Target, a gliding motility protein from Bacteroidia: MKRISALLILLMPVLFAVQAQNKADKILEQFSANMQSKSSITAEFEYRFENTADGLSNSYNGILNLKGDMFRLEIAGQIIMSDGISLWTFLPDDEEVQLNSLEETEGLFTPAKLFASYTEDYKATYNKEYTIGPKTIHVIDLEPNDKSQGFTRAQMELDKNSLELISFSVFDKNNNKFSYIVNKFFTGKVTDDSIFVFDASEYPDVEIIDMR

Starting minibinder, 63 residues: RLREFYRAFNEAIKSGPSFDELREFVEDYFEDNPDLSDEDYIEKMLYFFNLIFLSIILKLIRR

In silico complex, binder last:
């Protein structure tokens, strides 16, 4: 009777995990290089909240613009924008904008500091690929190296050929899934950097709450 | 209304919190505001996830 050794049985799962991490890291390097080659990125997306236990599902349409260190995210009555130095959280319906510094290193915890706190390293593991219509999609799992970071798992989907983001999801321990699903992707659309700063002259009734 | 939520968040969170601390903040906020709906909860969590999403995506792009 042939017996598989306990060492060989234990070693096979470890080798599979290393191969999956190497594949994910290679794909993410290609994604990074591809995204950095663009002068700007504009993504039209759907944010979706799902709870698998009760079937609750809500969605909102949004727009993300990226250029260098600058970003503008518009969704669900929130506009979050930065020129790489300052962070504005603009609430048009409340006529209020919160102003923070992205470079703040000491003092009170702020939305900008929360943003910086979640830039820690993540372990990427290749999960699978699948096809939908003419597209082949890479599925990559992300786990925080420091489990105190706040989520148990994230998952991203990339078009295998274009290396563009298809979706980004976060899963929590309560069976909630939070997803950003890209419906349209453009490059080179941002020709005016003024979209990355709050312009008080356009919004004379808006209260600026400076929290720097 | 998101204004009051953001102000309460900035006041309550003084140090780099864990996800459990952020979740507890949102849950405590909804206990103190029992008229808020499930949709309001999702929108408040959306603010939190927008910051996480931006931080992770920008890091992956700049890898």
């Amino acid at each position: 009777m042939k017996r598989i050794s306990a060492l060989l049985i234990l070693l096979m799962p470890v080798l599979f995990a290393v191969q999956a991490q190497n594949k994910a890291d290679k794909i993410l390097e290609q994604f990074s290089a591809n995204m950095q080659s663009k002068s700007s990125i504009t993504a039209e997306f759907e944010y979706r909240f799902e709870n698998t236990a009760d079937g609750l599902s809500n969605s909102y349409n949004g727009i993300l613009n990226l250029k260098g260190d600058m970003f503008r995210l518009e969704i669900a009555g929130q506009i979050i924008m930065s020129d790489g130095i300052s962070l504005w959280t603009f609430l048009p319906d409340d006529e209020e904008v919160q102003l923070n510094s992205l470079e703040e290193t000491e003092g009170l915890f702020t939305p900008a500091k929360l943003f910086a706190s979640y830039t820690e390293d993540y372990k990427a593991t290749y999960n699978k690929e699948y096809t939908i219509g003419p597209k082949t999609i890479h599925v990559i799992d992300l786990e925080p190296n420091d489990k105190s970071q706040g989520f148990t798992r994230a998952q991203m989907e990339l078009d295998k050929n274009s290396l563009e983001l298809i979706s980004f999801s976060v899963f929590d321990k309560n069976n909630n899934k939070f997803s950003y699903i890209v419906n349209k992707f453009f490059t080179g659309k941002v020709t005016d950097d003024s979209i990355f700063v709050f312009d008080a002259s356009e919004y004379p009734d808006v209260e600026i709450i400076d929290m720097r | 209304r998101l204004r009051e939520f953001y102000r309460a968040f900035n006041e309550a969170i003084k140090s780099g919190p864990s996800f459990d601390e952020l979740r507890e903040f949102v849950e405590d906020y909804f206990e103190d505001n029992p008229d808020l709906s499930d949709e309001d909860y999702i929108e408040k969590m959306l603010y939190f996830f927008n910051l996480i999403f931006l931080s992770i995506i920008l890091k992956l792009i700049r890898r």

The site is largely a hydrophobic face of the target's strands, including Tyr47, Leu73, Ile80, Phe168 and Tyr180, bordered by helices and loops. The binder lays helix 3 along it, while helix 1 reaches target Glu96 and Gln98 and helix 2 lies near target Phe151. All structures and binding effects here are model predictions, and none is an experimental finding.

Substitutions are always in the binder. Each candidate is built on and compared with the current lead, initially the starting design.

## Candidate 1

F19L/F53L/I61M comes out behind in the prediction and is dropped. Binder Leu19 adds target Tyr118 and Gln149, and Met61 adds target Leu66. In helix 3, Leu53 gains target Tyr47, Val170 and Phe178 but gives up Leu64, and binder Phe49 loses its backbone hydrogen bond to target Tyr180. Removing the ring at 53 may disturb the central packing, though no substitution is isolated.

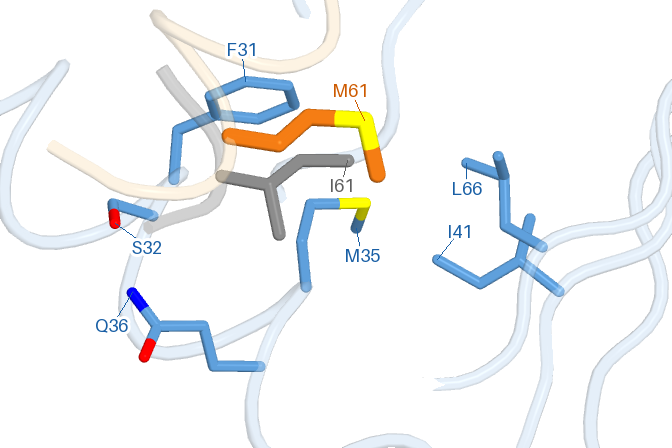
I61M near target Phe31, Met35 and Leu66, with the old side chain gray, the new one orange and target residues blue. In every panel, a dashed line is a polar contact in that particular model; the text follows the consensus of the predictions, so the two can differ.

## Candidate 2

F9Y/L46Y/L54F comes out far behind in the prediction, with no reliable pose, and is discarded. In the lead, binder Leu46 sits against target Tyr47, Tyr60 and Ile75, and Leu54 against target Phe71, Leu73 and Ile80. Aromatic rings may be too bulky for these spots. Binder Phe9 has no lasting target contact to lose.

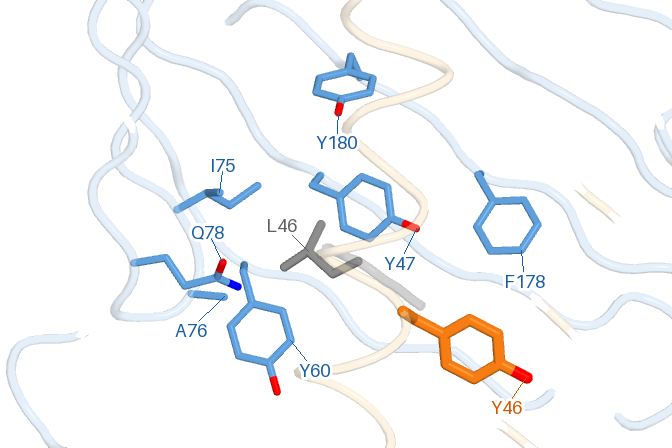
L46Y among target Tyr47, Tyr60 and Ile75.

## Candidate 3

With F19H/L54S/I61S, the binder comes out far behind in the prediction, and the lead stands. No dependable pose emerges. The original side chains all meet hydrophobic partners: binder Phe19 has target Phe151, Leu54 has target Phe71, and Ile61 has target Phe31 and Met35. More polar replacements probably cover these surfaces poorly.

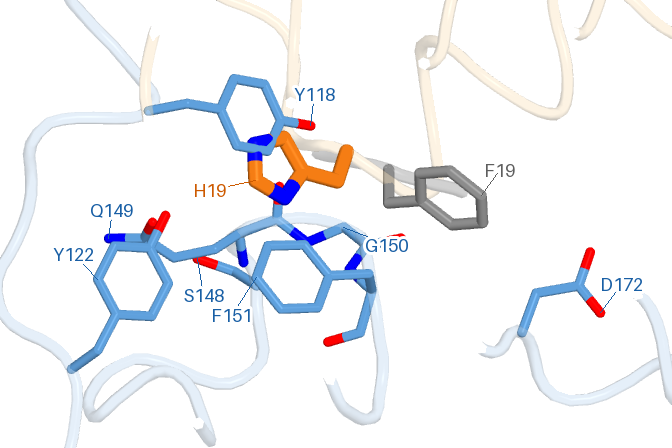
F19H, laid onto the earlier pose, near target Gly150 and Phe151.

## Candidate 4

F9I/F19V/L51F comes out behind in the prediction and is set aside. In helix 2, the short Val19 only grazes target Gln149 and Gly150, losing Phe151. Binder Phe51 keeps target Ile80 without adding a partner, and Ile9 stays off the interface. Binder Arg23 also approaches target Lys173, so charge repulsion may compound the lost packing.

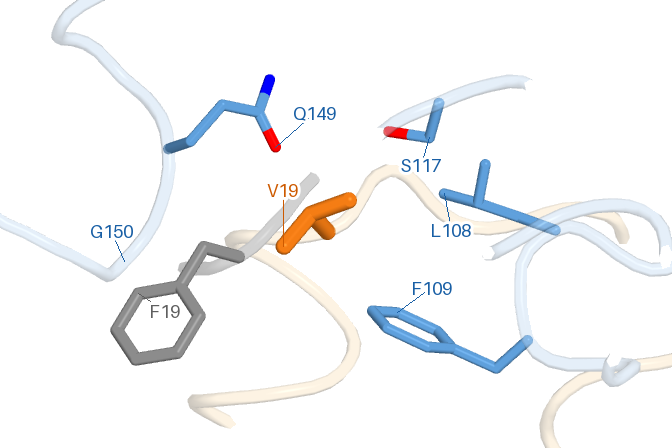
F19V near target Gln149 and Gly150, with the old binder laid onto the new pose.

## Candidate 5

The pair L51Y/F53Q comes out behind in the prediction, leaving the lead unchanged. Binder Tyr51 adds target Leu108 and a hydrogen bond to Thr89, while Gln53 hydrogen-bonds to target Tyr47 and the Phe178 backbone. However, binder Leu46 loses target Ile75, and binder Phe49 again loses its bond to target Tyr180. The new hydrogen bonds may not repay the cost of burying an amide among aromatic rings.

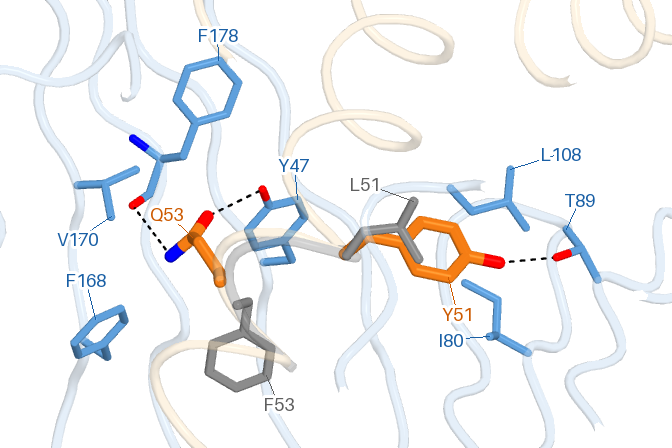
L51Y/F53Q with target Tyr47, Thr89, Leu108 and Phe178.

## Candidate 6

I42Y/M45Q/I52M comes out ahead in the prediction and becomes the current lead. All three lie in helix 3. Binder Tyr42 keeps the isoleucine's partners, target Phe49 and Asn58. Gln45 rests on target Phe49 and Phe178, where methionine only brushed Phe178, and the flexible Met52 reaches target Val170, where isoleucine had no steady contact. Broader coverage of the strands plausibly helps, but the credit belongs to the set.

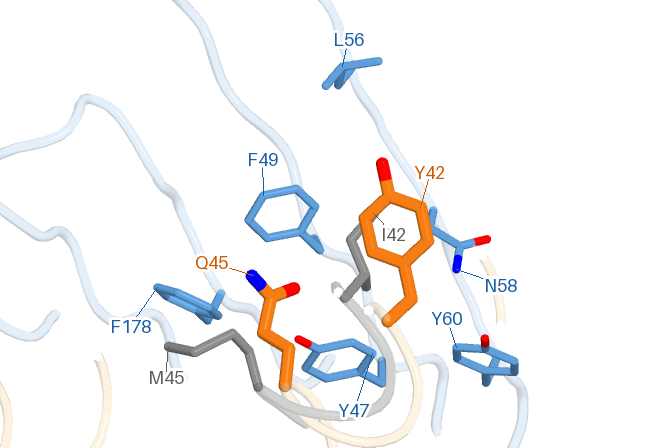
I42Y/M45Q beside target Phe49, Asn58 and Phe178.

## Candidate 7

Q45V/L46A/Y47Q comes out far behind in the prediction and is not kept. Binder Val45 loses target Phe49 and Phe178, and Ala46 loses target Tyr60 and Ile75. Gln47 retains target Gln78 but lacks the tyrosine's contacts with Ile80 and Thr89. The pose shifts, pulling binder Arg3 off target Asp94, which suggests that this stretch of helix 3 helps position the whole binder.

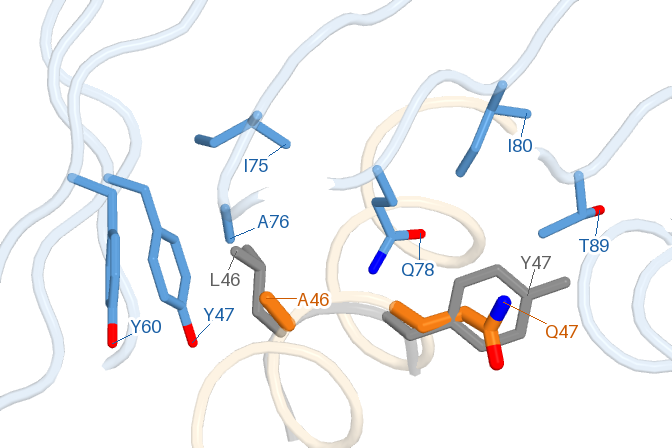
L46A/Y47Q near target Tyr60, Ile75, Gln78 and Thr89.

## Candidate 8

I56F/R62I comes out ahead in the prediction and takes over as the current lead. Binder Phe56 keeps target Phe168 and exchanges Phe115 for Tyr122, Leu142 and Met156, apparently filling a roomy hydrophobic pocket. In the terminal loop, Ile62 gives up the salt bridge to target Asp69 but still touches it and adds Leu114. Either substitution, or both, could explain the gain.

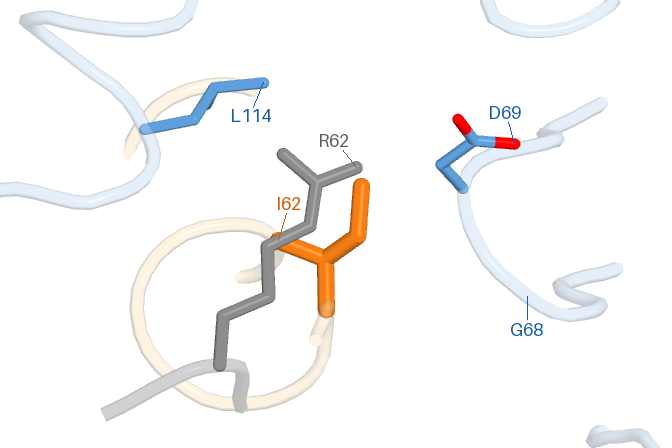
R62I near target Asp69 and Leu114, with the old binder laid onto the new pose.

## Candidate 9

S18T/L46A/L60Y comes out far behind in the prediction, so the lead holds. Binder Ala46 no longer reaches target Ile75. Tyr60 of the binder keeps target Phe31 but trades Tyr118 and Met156 for Leu28, as though the ring cannot fit where leucine sits. Loop residue 18 is marginal before and after, making the helix 3 changes the likelier cause.

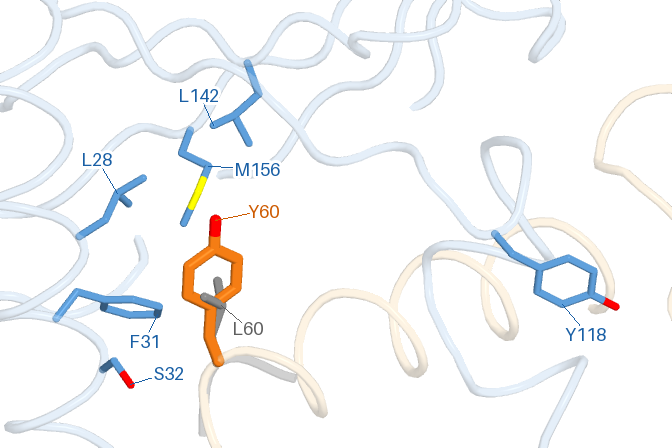
L60Y with target Leu28, Phe31, Tyr118 and Met156.

## Candidate 10

For E11S/L51V/F53Q, the binder comes out far behind in the prediction, without a trustworthy pose, and is dropped. In the lead, binder Glu11 hardly meets the target, whereas Leu51 covers target Ile80, Leu108 and Phe109, and Phe53 lies against target Phe168 and Tyr180. Shrinking one and making the other polar probably weakens the hydrophobic core.

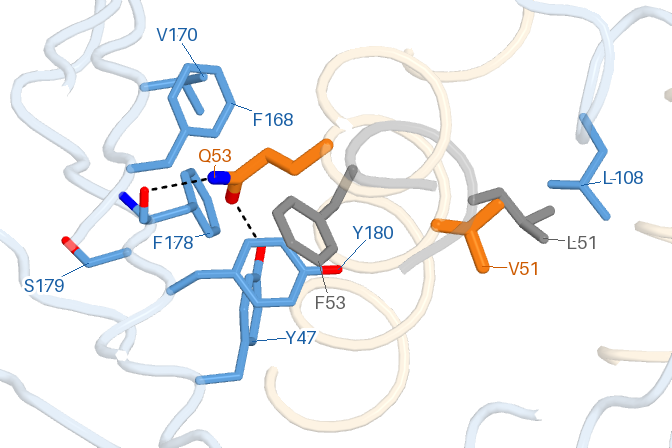
L51V/F53Q near target Leu108, Phe168 and Tyr180.

## Candidate 11

E11D/L46Y/L60I comes out far behind in the prediction and is discarded. There is no credible pose to inspect. E11D is a conservative change at the periphery, but L46Y again puts a ring into the space beside target Tyr47 and Ile75. L60I moves a branch closer to the backbone near target Phe31. Either helix 3 change could spoil the fit.

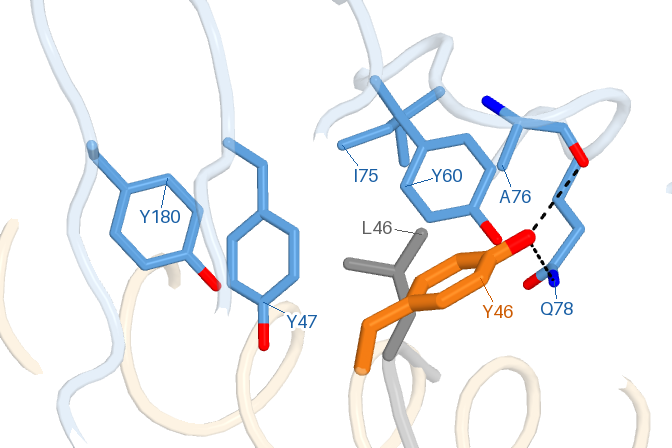
L46Y beside target Tyr47, Tyr60 and Ile75.

## Candidate 12

R3F/L51S/L60I comes out far behind in the prediction and goes no further. In helix 1, Phe3 cannot form the arginine's salt bridge with target Glu96. Binder Ser51 keeps target Phe109 but loses Ile80 and Leu108. Ile60 preserves the leucine's contacts, so the lost charge and the polar residue at 51 are the more evident liabilities.

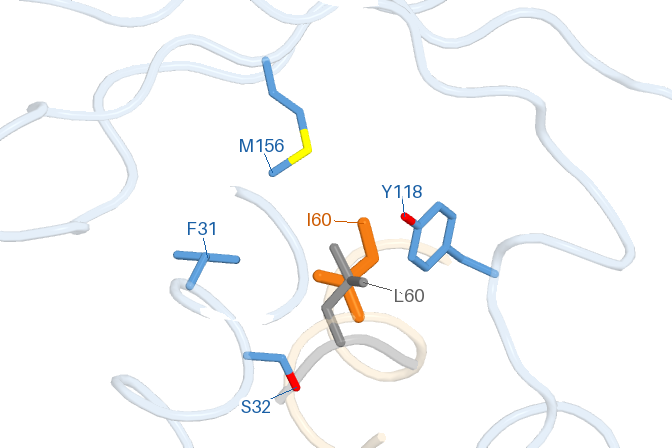
L60I against target Phe31, Tyr118 and Met156.

## Candidate 13

Y42I/L51Y/I62R, which restores two starting residues, comes out far behind in the prediction, and the lead stays. Binder Ile42 keeps the same partners, and Tyr51 again adds a hydrogen bond to target Thr89. Arg62 merely skims target Leu114 and its surroundings without recovering the Asp69 salt bridge, while binder Ile61 loses target Leu66. A looser C-terminal end may contribute, but the contacts do not fully explain so large a drop.

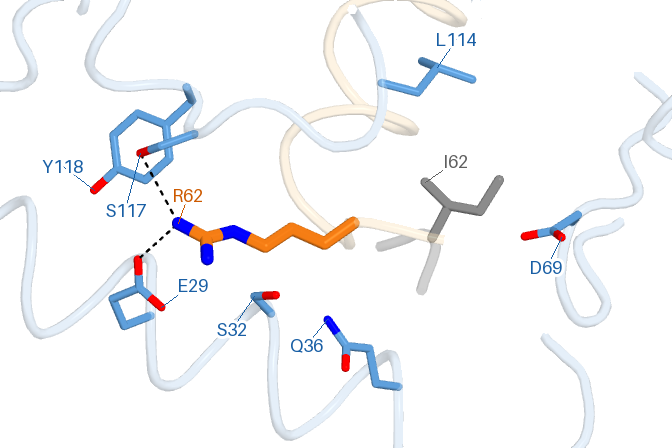
I62R near target Gln36, Asp69 and Leu114.

## Candidate 14

I13L/G16N/R23G comes out behind in the prediction and is set aside. Binder Leu13 keeps target Leu108 but loses Thr105, while loop residue Asn16 settles against target Glu106. Gly23 forfeits both the salt bridge to target Asp172 and the contact with Phe178. Glycine also tends to destabilize helices, so helix 2 may suffer as well.

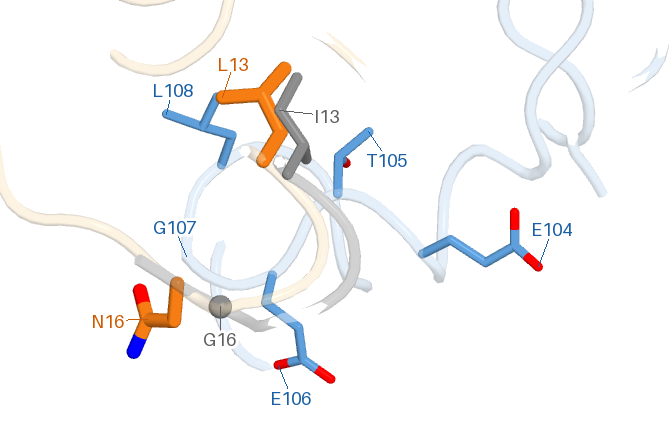
I13L/G16N near target Thr105, Glu106 and Leu108.

## Candidate 15

L51I/K59R/I61V comes out ahead in the prediction and is adopted as the current lead. Binder Arg59 keeps the lysine's salt bridge to target Asp121 and its hydrogen bond to the Lys113 backbone, then adds another to the Ser117 backbone, as its broad guanidinium group allows. Val61 keeps target Met35 and Leu66 and exchanges Ile41 for Phe31. Ile51 retains only target Phe109, so it may be tolerated rather than helpful.

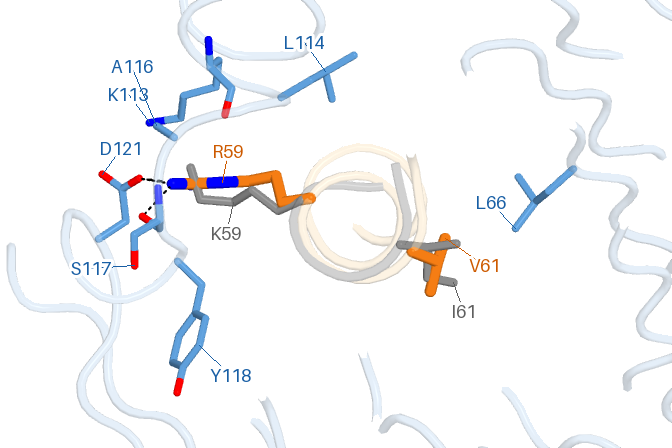
K59R/I61V with target Leu66, Lys113, Ser117 and Asp121.

## Candidate 16

F48R/L60Y comes out far behind in the prediction, yields no convincing pose and is dropped. Arginine replaces binder Phe48, which rests on target Phe151, bringing charge to an aromatic contact. Tyrosine again replaces the leucine nestled against target Phe31, Tyr118 and Met156. Both are plausible causes.

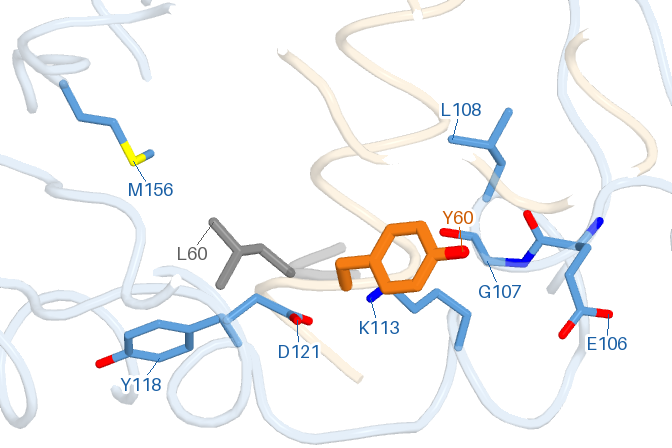
L60Y, laid onto the earlier pose, near target Tyr118 and Met156.

## What this target wants

The best design is candidate 15, which carries I42Y/M45Q/L51I/I52M/I56F/K59R/I61V/R62I and comes out far ahead of the start in the prediction, with a confidently modelled interface.

Final sequence: RLREFYRAFNEAIKSGPSFDELREFVEDYFEDNPDLSDEDYYEKQLYFFNIMFLSFILRLVIR

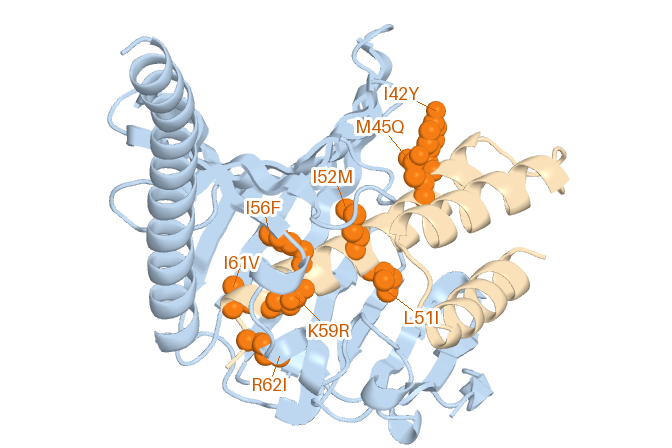
The final complex, with the target pale blue, the binder pale orange and side chains that differ from the start as orange spheres.

The predictions favor a closely fitted hydrophobic helix 3, though every substitution is tested in company and single-position preferences remain inferences. On the binder, they favor leucine at 46, 54 and 60, aromatic rings at 47, 48, 53 and 56, and medium aliphatic side chains at 51, 61 and 62. Tyr42, Gln45 and Met52 together extend coverage of the target's strands, and Phe19 is worth keeping in helix 2.

Polar contacts complete the modelled interface. Binder Asn50 hydrogen-bonds to target Gln78 and Tyr180, and binder Arg3, Arg23 and Arg59 pair with target Glu96, Asp172 and Asp121, respectively.

The predictions argue against removing those charges, putting rings at binder positions 46, 51, 54 or 60, shrinking 46 to alanine, or introducing polar side chains at 48, 51, 53, 54 or 61, even when they offer a new hydrogen bond.